Substitutions in a minibinder against a Helicobacter cupin

The target is a cupin type-2 domain-containing protein from Helicobacter.

Target sequence: MEVVHFLEGVCFEKLHIEVLNENSSHKEIRICMPKGAVMDKHKAPGAISVQVLEGKIVFEVGDEKIEMPKGALISLEAQVLHRLDALENSVIRLSLSKK

Starting minibinder: SEEELKERFREQIEAAEELGLEFEAYKDGTNLVFVMSEKAMKKFLREVFGEETVREFEKEGIVVVQLPDGTDVLIFAVPDGDKVELRLLAL

Here is the predicted structure of the unmutated complex.
């Protein structure tokens, strides 16, 4: 059992995406987005939970553009097309369900 | 370890070598990073993952693909001066 610290070792010089922890059911991914960074439209292979730990993003799904400040969380089913835009330097926790 | 990560992506590394591409590959956390020219990156993506993947990547700059063994891989690029870091992350 290992404690991981999503806010330690964060750098905002470039987009950084890293798996910090996982178990048999989930992968825990940290996304560090510099202000203005974009993760353009893509799909995840499993259901995801996206939570803003620091900063603020705009989350796009379908025709919806949703501002997500620190603490906000949204969940999506597998294969739903989405996009993230960082309004500030942001740290995001993405929990990915394994198939 | 870097050895384990390179083994996971061994076929992709070997393909880049067989294509005669100029690149460096190294581990950065859970990412395998290929540092190469944009031209080399496009050739790599086309030959390894196919035309549809290149077309999607050119439009979006990010794509998820599935390797022959069933592994899902997130692929994205980060600028590195006059080159790019092509980053592969197993999902």
């Amino acid at each position: 059992m290992e404690v991981v610290h999503f806010l330690e070792g964060v750098c905002f010089e470039k987009l950084h995406i890293e798996v910090l922890n996982e178990n048999s059911s989930h992968k825990e991914i940290r996304i560090c987005m510099p202000k203005g960074a974009v993760m353009d439209k893509h799909k995840a292979p499993g259901a995801i939970s996206v939570q803003v730990l620091e900063g603020k993003i705009v989350f796009e799904v379908g025709d919806e553009k949703i501002e997500m400040p620190k603490g906000a969380l949204i969940s999506l089913e597998a294969q739903v097309l989405h996009r993230l835009d960082a309004l500030e330097n942001s740290v995001i926790r993405l929990s990915l369900s394994k198939k | 370890s870097e050895e384990e990560l390179k083994e996971r992506f061994r076929e992709q590394i070997e393909a880049a070598e067989e294509l005669g591409l100029e690149f460096e590959a190294y581990k950065d956390g859970t990412n395998l990073v290929f540092v190469m020219s944009e031209k080399a990156m496009k050739k790599f993506l086309r030959e390894v993952f196919g035309e549809e993947t290149v077309r999607e990547f050119e439009k979006e700059g990010i794509v998820v693909v599935q390797l022959p063994d069933g592994t899902d891989v997130l692929i994205f690029a980060v600028p590195d001066g006059d080159k790019v870091e092509l980053r592969l992350l197993a999902l």

All structures and outcomes here come from computing and comparing modelled interfaces, and none is measured.

The first candidate combines E56K and F76Y. The binder's helical E56 has no lasting target contact, while F76, in its fourth strand, rests against target L15 and I17. One would expect this variant to bind more tightly than the starting design. Y76 keeps both contacts and adds a hydrogen bond to the backbone of target I17, while K56 stays unengaged. The new hydroxyl is the likelier cause, though the pairing leaves that unproven. Both substitutions enter the working design.

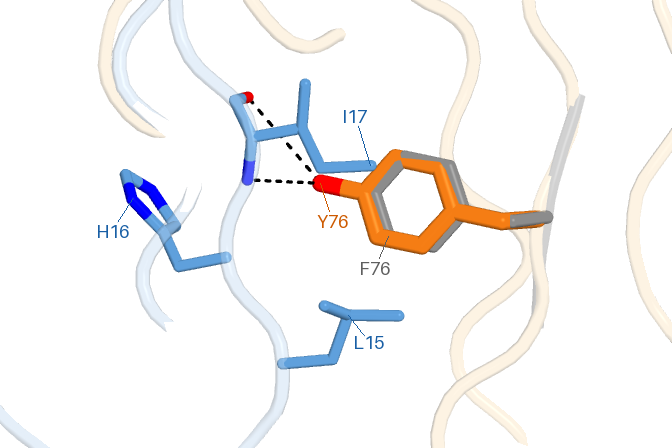
F76Y beside target L15, H16 and I17, with the old side chain gray, the new one orange and target residues blue. These views use one predicted model apiece and draw its polar contacts as dashes; the text follows the consensus of the predictions, so the two can differ.

Next, I62E changes a residue in the binder's third strand that lies against target M39, D40 and H42. After this substitution, the binder is predicted to show a large loss in affinity. E62 still touches M39 and H42 and hydrogen-bonds to H42 and the D40 backbone, but binder A90 loses its bond to target K27, and binder L91 leaves target L96. Partly burying a carboxylate may cost more than the new bonds repay.

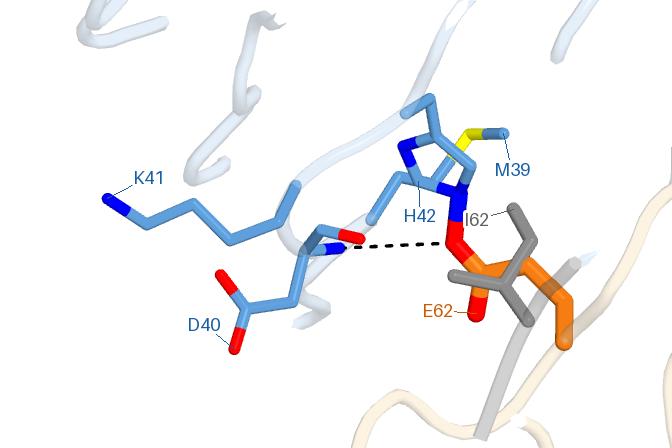
I62E with target M39, D40, K41 and H42.

Y76K replaces the binder tyrosine that covers target L15 and I17 and bonds to the I17 backbone. The variant shows much poorer predicted binding than the working design. Lysine makes no persistent contact, which suggests that a flexible, charged chain cannot stand in for a ring on this hydrophobic patch.

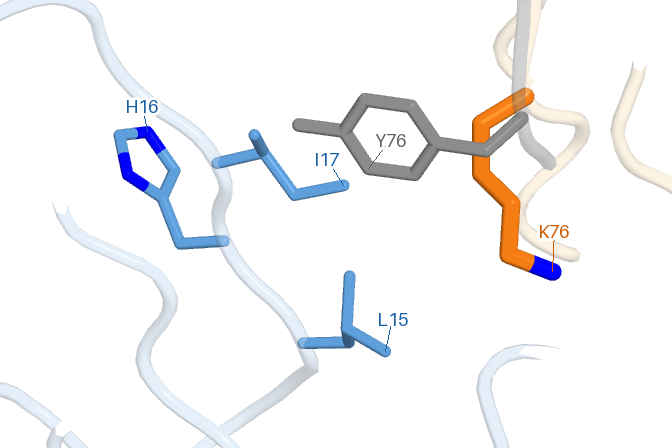
Y76K with target L15, H16 and I17.

T30I alters a binder loop residue that touches target E18 and V19 and hydrogen-bonds to the V19 backbone. The computed verdict on binding is strongly unfavorable. I30 still touches V19 but lacks that bond, and binder L89 loses its V19 contact. New hydrogen bonds, from the I30 backbone to target E18 and from binder D28 to target H16, apparently cannot make up for the missing hydroxyl.

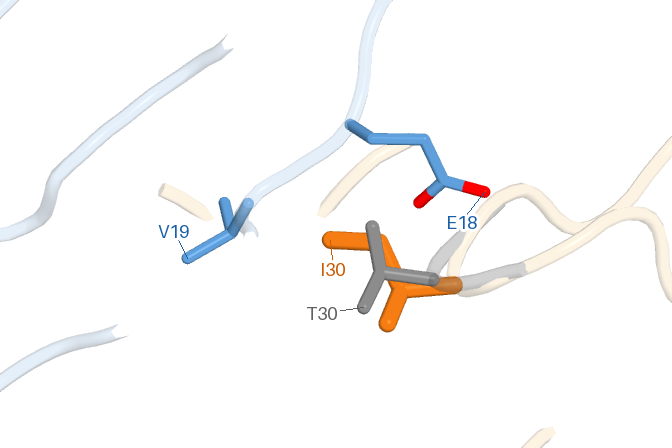
T30I with target E18 and V19.

Another candidate pairs I62Y, at the contact with target M39, D40 and H42, with A90Y, where the backbone of the binder's fifth strand bonds to target K27. Their predicted effect is to weaken binding greatly. Y62 keeps those neighbors and hydrogen-bonds to each, but Y90 only grazes target V19 and K27. Binder E60 leaves target D40, while binder L89 gains target E18. The added bulk may fit poorly, though neither tyrosine can be blamed alone.

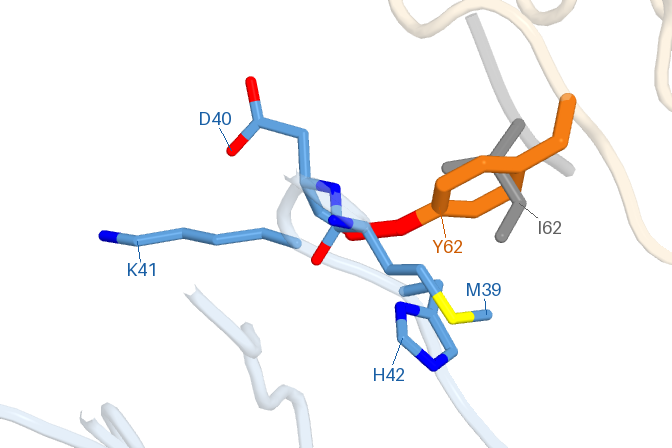
I62Y with target M39, D40, K41 and H42.

I62S and V64D both fall in the binder's third strand, where I62 sits against target M39, D40 and H42 and V64 skims target K43 and P45. Modelled affinity falls far below that of the working design. Both new residues hydrogen-bond to H42, and D64 also to the K43 backbone. However, the packing at 62 disappears, as do the contacts of binder A90 with target K27 and binder L91 with target L96. Polar bonds seem a poor exchange for nonpolar packing here.

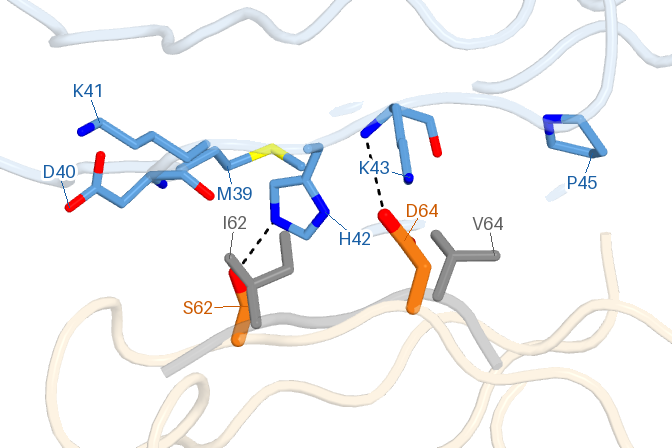
I62S and V64D with target M39 through K43 and P45.

I62D puts a short acid in place of the isoleucine that meets target M39, D40 and H42. One would expect it to bind far more weakly than the working design. D62 touches and hydrogen-bonds to H42 alone, and binder E60 parts from target D40. Lost hydrophobic coverage and a negative charge near D40 are plausible causes.

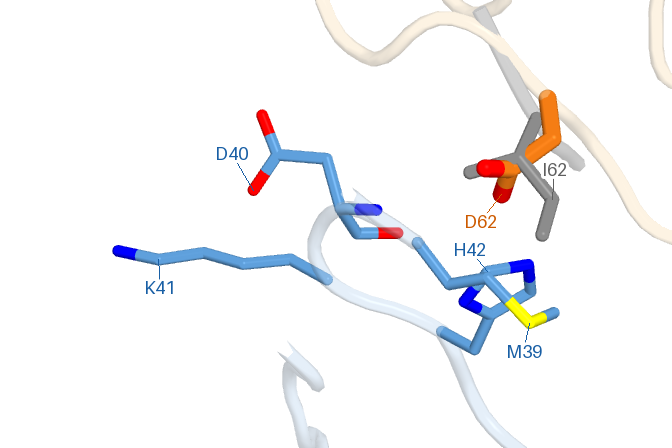
I62D with target M39, D40, K41 and H42.

N31Q comes together with I62S. N31, in the binder's second strand, hydrogen-bonds to the backbone of target I17, and I62 covers target M39, D40 and H42. With both changed, the binder is predicted to suffer a large loss in affinity. Its placement on the target is too uncertain for contacts to explain the result or apportion blame.

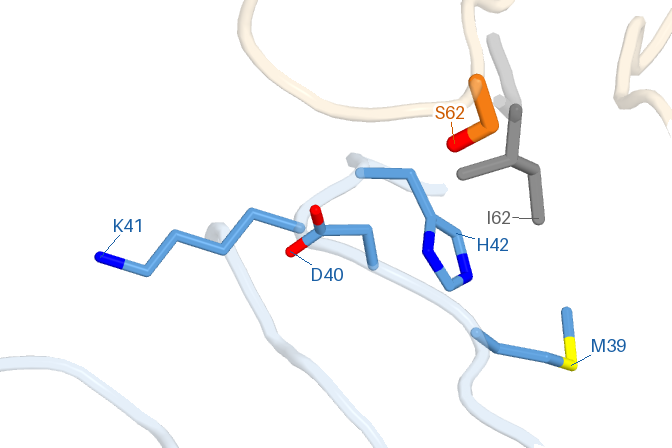
I62S with target M39, D40, K41 and H42.

L74V shortens a side chain in the binder's fourth strand that presses on target I17. This variant shows poorer predicted binding. V74 scarcely reaches I17, and the backbone bond from binder A90 to target K27 is lost. Valine is hydrophobic too, so the likely shortcoming is reach.

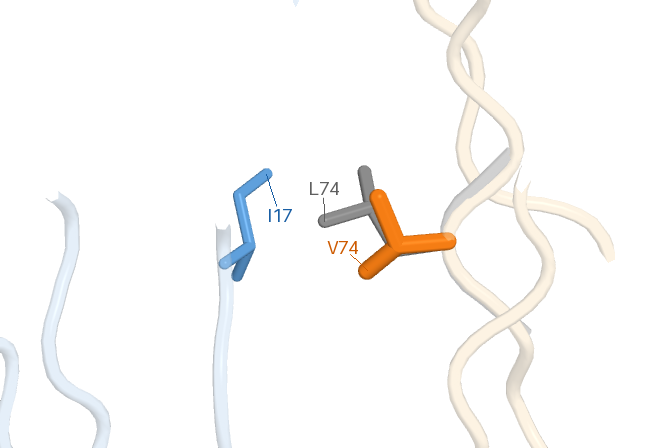
L74V with target I17.

E60R reverses the charge of a residue in the binder's third helix that rests against target D40. The computed verdict on binding is favorable. R60 keeps the D40 contact and extends to target K41. A long, positive side chain probably suits the acidic D40 better than glutamate does, although no salt bridge appears. E60R joins E56K and F76Y in the working design.

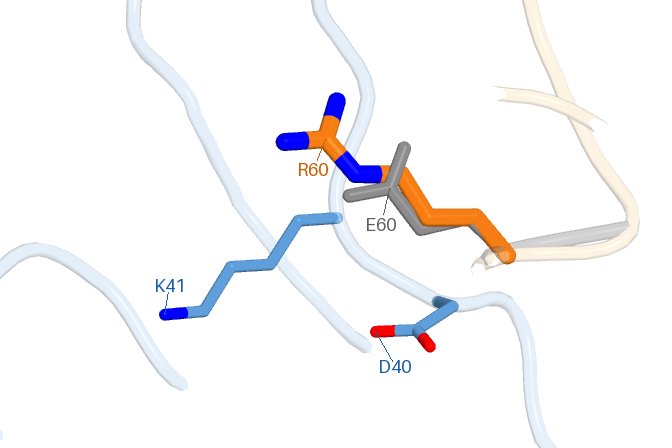
E60R with target D40 and K41.

T71P and I75T change two residues of the binder's fourth strand, neither in regular contact with the target. Together they are predicted to weaken binding severely. The binder shifts, bringing its P71 to target K43 and its K56 to target D40. Binder T30 gains a hydrogen bond to target E18, and binder R60 trades packing for a salt bridge with D40, but binder I62 loses target M39 and D40. Proline may distort the strand, or threonine may undermine the fold's packing.

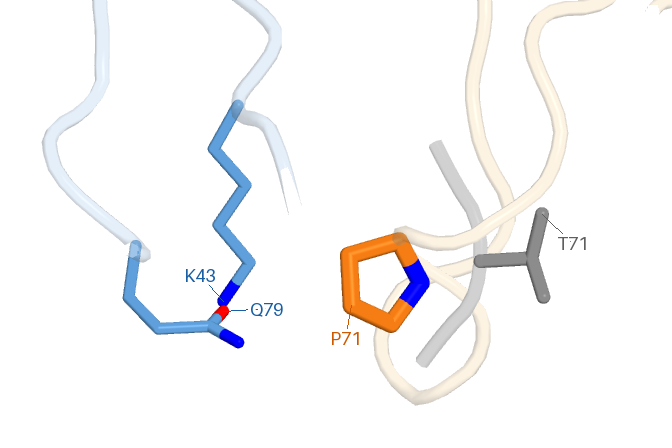
T71P with target K43 and Q79, the old binder overlaid on the new pose.

A90G removes the methyl group from the binder residue whose backbone bonds to target K27. Predicted affinity roughly matches that of the working design, which keeps A90. G90 lacks the bond and only brushes target V19 and K27. That bond therefore looks dispensable, and its loss probably explains little of the earlier setbacks.

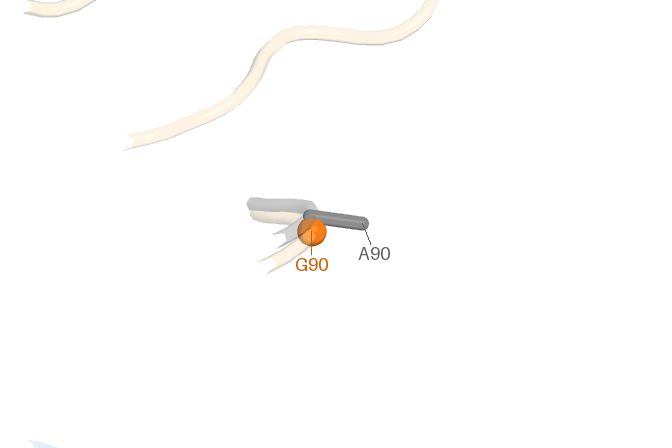
A90G, with no target residue near enough to draw.

L21E and P79K place charges in a binder loop and in the fourth strand, at sites with no stable target contact. One would expect this variant to bind about as tightly as the working design. Neither new residue engages the target, which probably accounts for the result, and neither is kept.

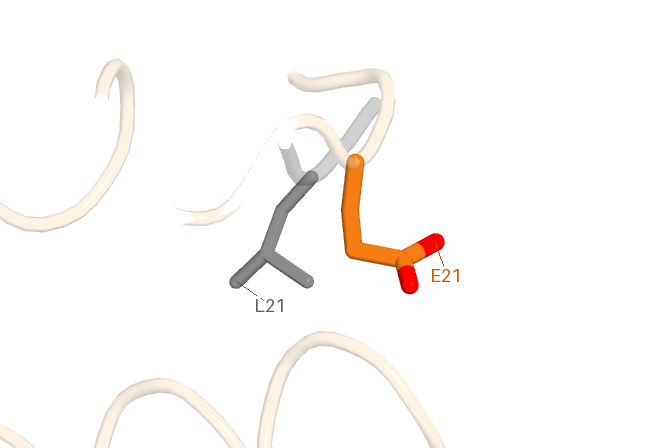
L21E, with no target residue near enough to draw.

S1D changes the binder's first residue, which has no consistent partner on the target. Afterward, the binder is predicted to show near parity in affinity with the working design. D1 finds no partner either, so its charge seems immaterial, and serine stays.

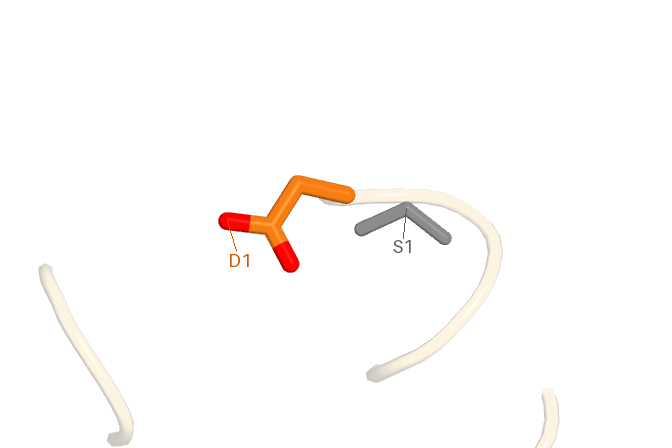
S1D, with no target residue near enough to draw.

T30S trims the binder loop threonine that contacts target E18 and V19 and bonds to the V19 backbone. The variant shows essentially unchanged predicted binding. Serine preserves all these interactions. Set beside T30I, this suggests that the hydroxyl matters and the methyl group adds little. The working design retains T30.

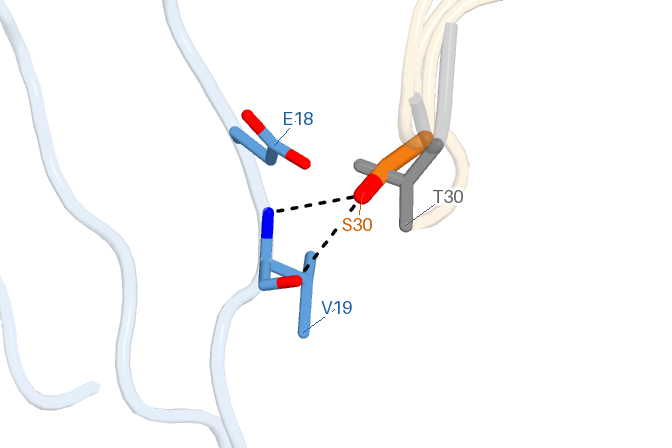
T30S with target E18 and V19.

I62L is combined with T71P. Binder I62 lies against target M39, D40 and H42, whereas T71 has no settled contact. The computed verdict on binding is unfavorable. L62 keeps the same neighbors, P71 stays unengaged, and binder R60 gains a hydrogen bond to the backbone of target K41, so the contacts do not explain the decline. Either leucine's different shape or proline in a strand could be responsible, and neither is adopted.

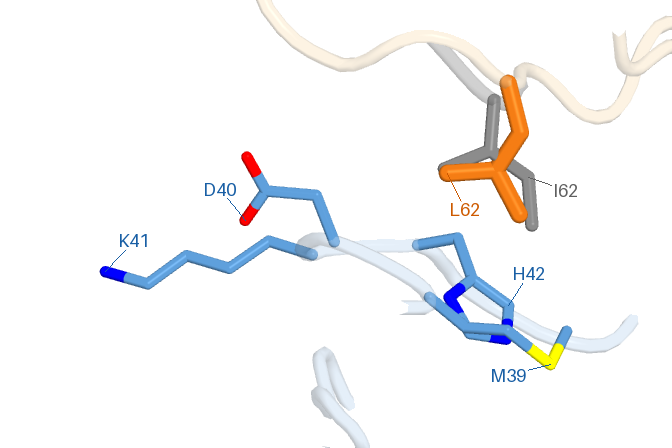
I62L with target M39, D40, K41 and H42.

The best design overall carries E56K, E60R and F76Y. It is predicted to bind far better than the starting design, and its interface is modelled with confidence.

Final sequence: SEEELKERFREQIEAAEELGLEFEAYKDGTNLVFVMSEKAMKKFLREVFGEETVRKFEKRGIVVVQLPDGTDVLIYAVPDGDKVELRLLAL

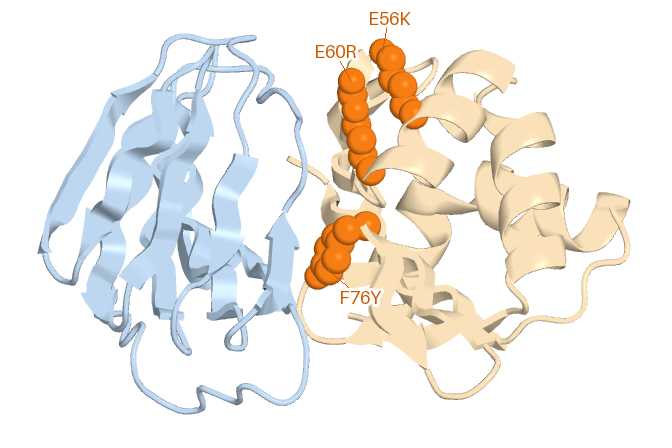
The final complex, with the target pale blue, the binder pale orange and the side chains that differ from the start as orange spheres.

The predictions favor a binder that covers the target's hydrophobic L15, I17 and V19 while hydrogen-bonding to the backbone alongside them. On the binder, that means an aromatic ring at 76, preferably tyrosine, the reach of leucine at 74, and a small hydroxyl-bearing residue, threonine or serine, at 30. Binder N31 and L89 also meet this stretch, though neither is tested alone.

At target M39 through H42, the predictions favor isoleucine at binder position 62 and arginine over glutamate at 60. Acids at 62 fare badly despite their extra hydrogen bonds. Serine, tyrosine and leucine there also accompany predicted losses, though always with a second substitution. Lysine at 76, isoleucine at 30 and valine at 74 are best avoided, and proline at 71 is suspect. Binder positions 1, 21 and 79 tolerate the charges tried, and 90 tolerates glycine, but none of these offers a predicted gain.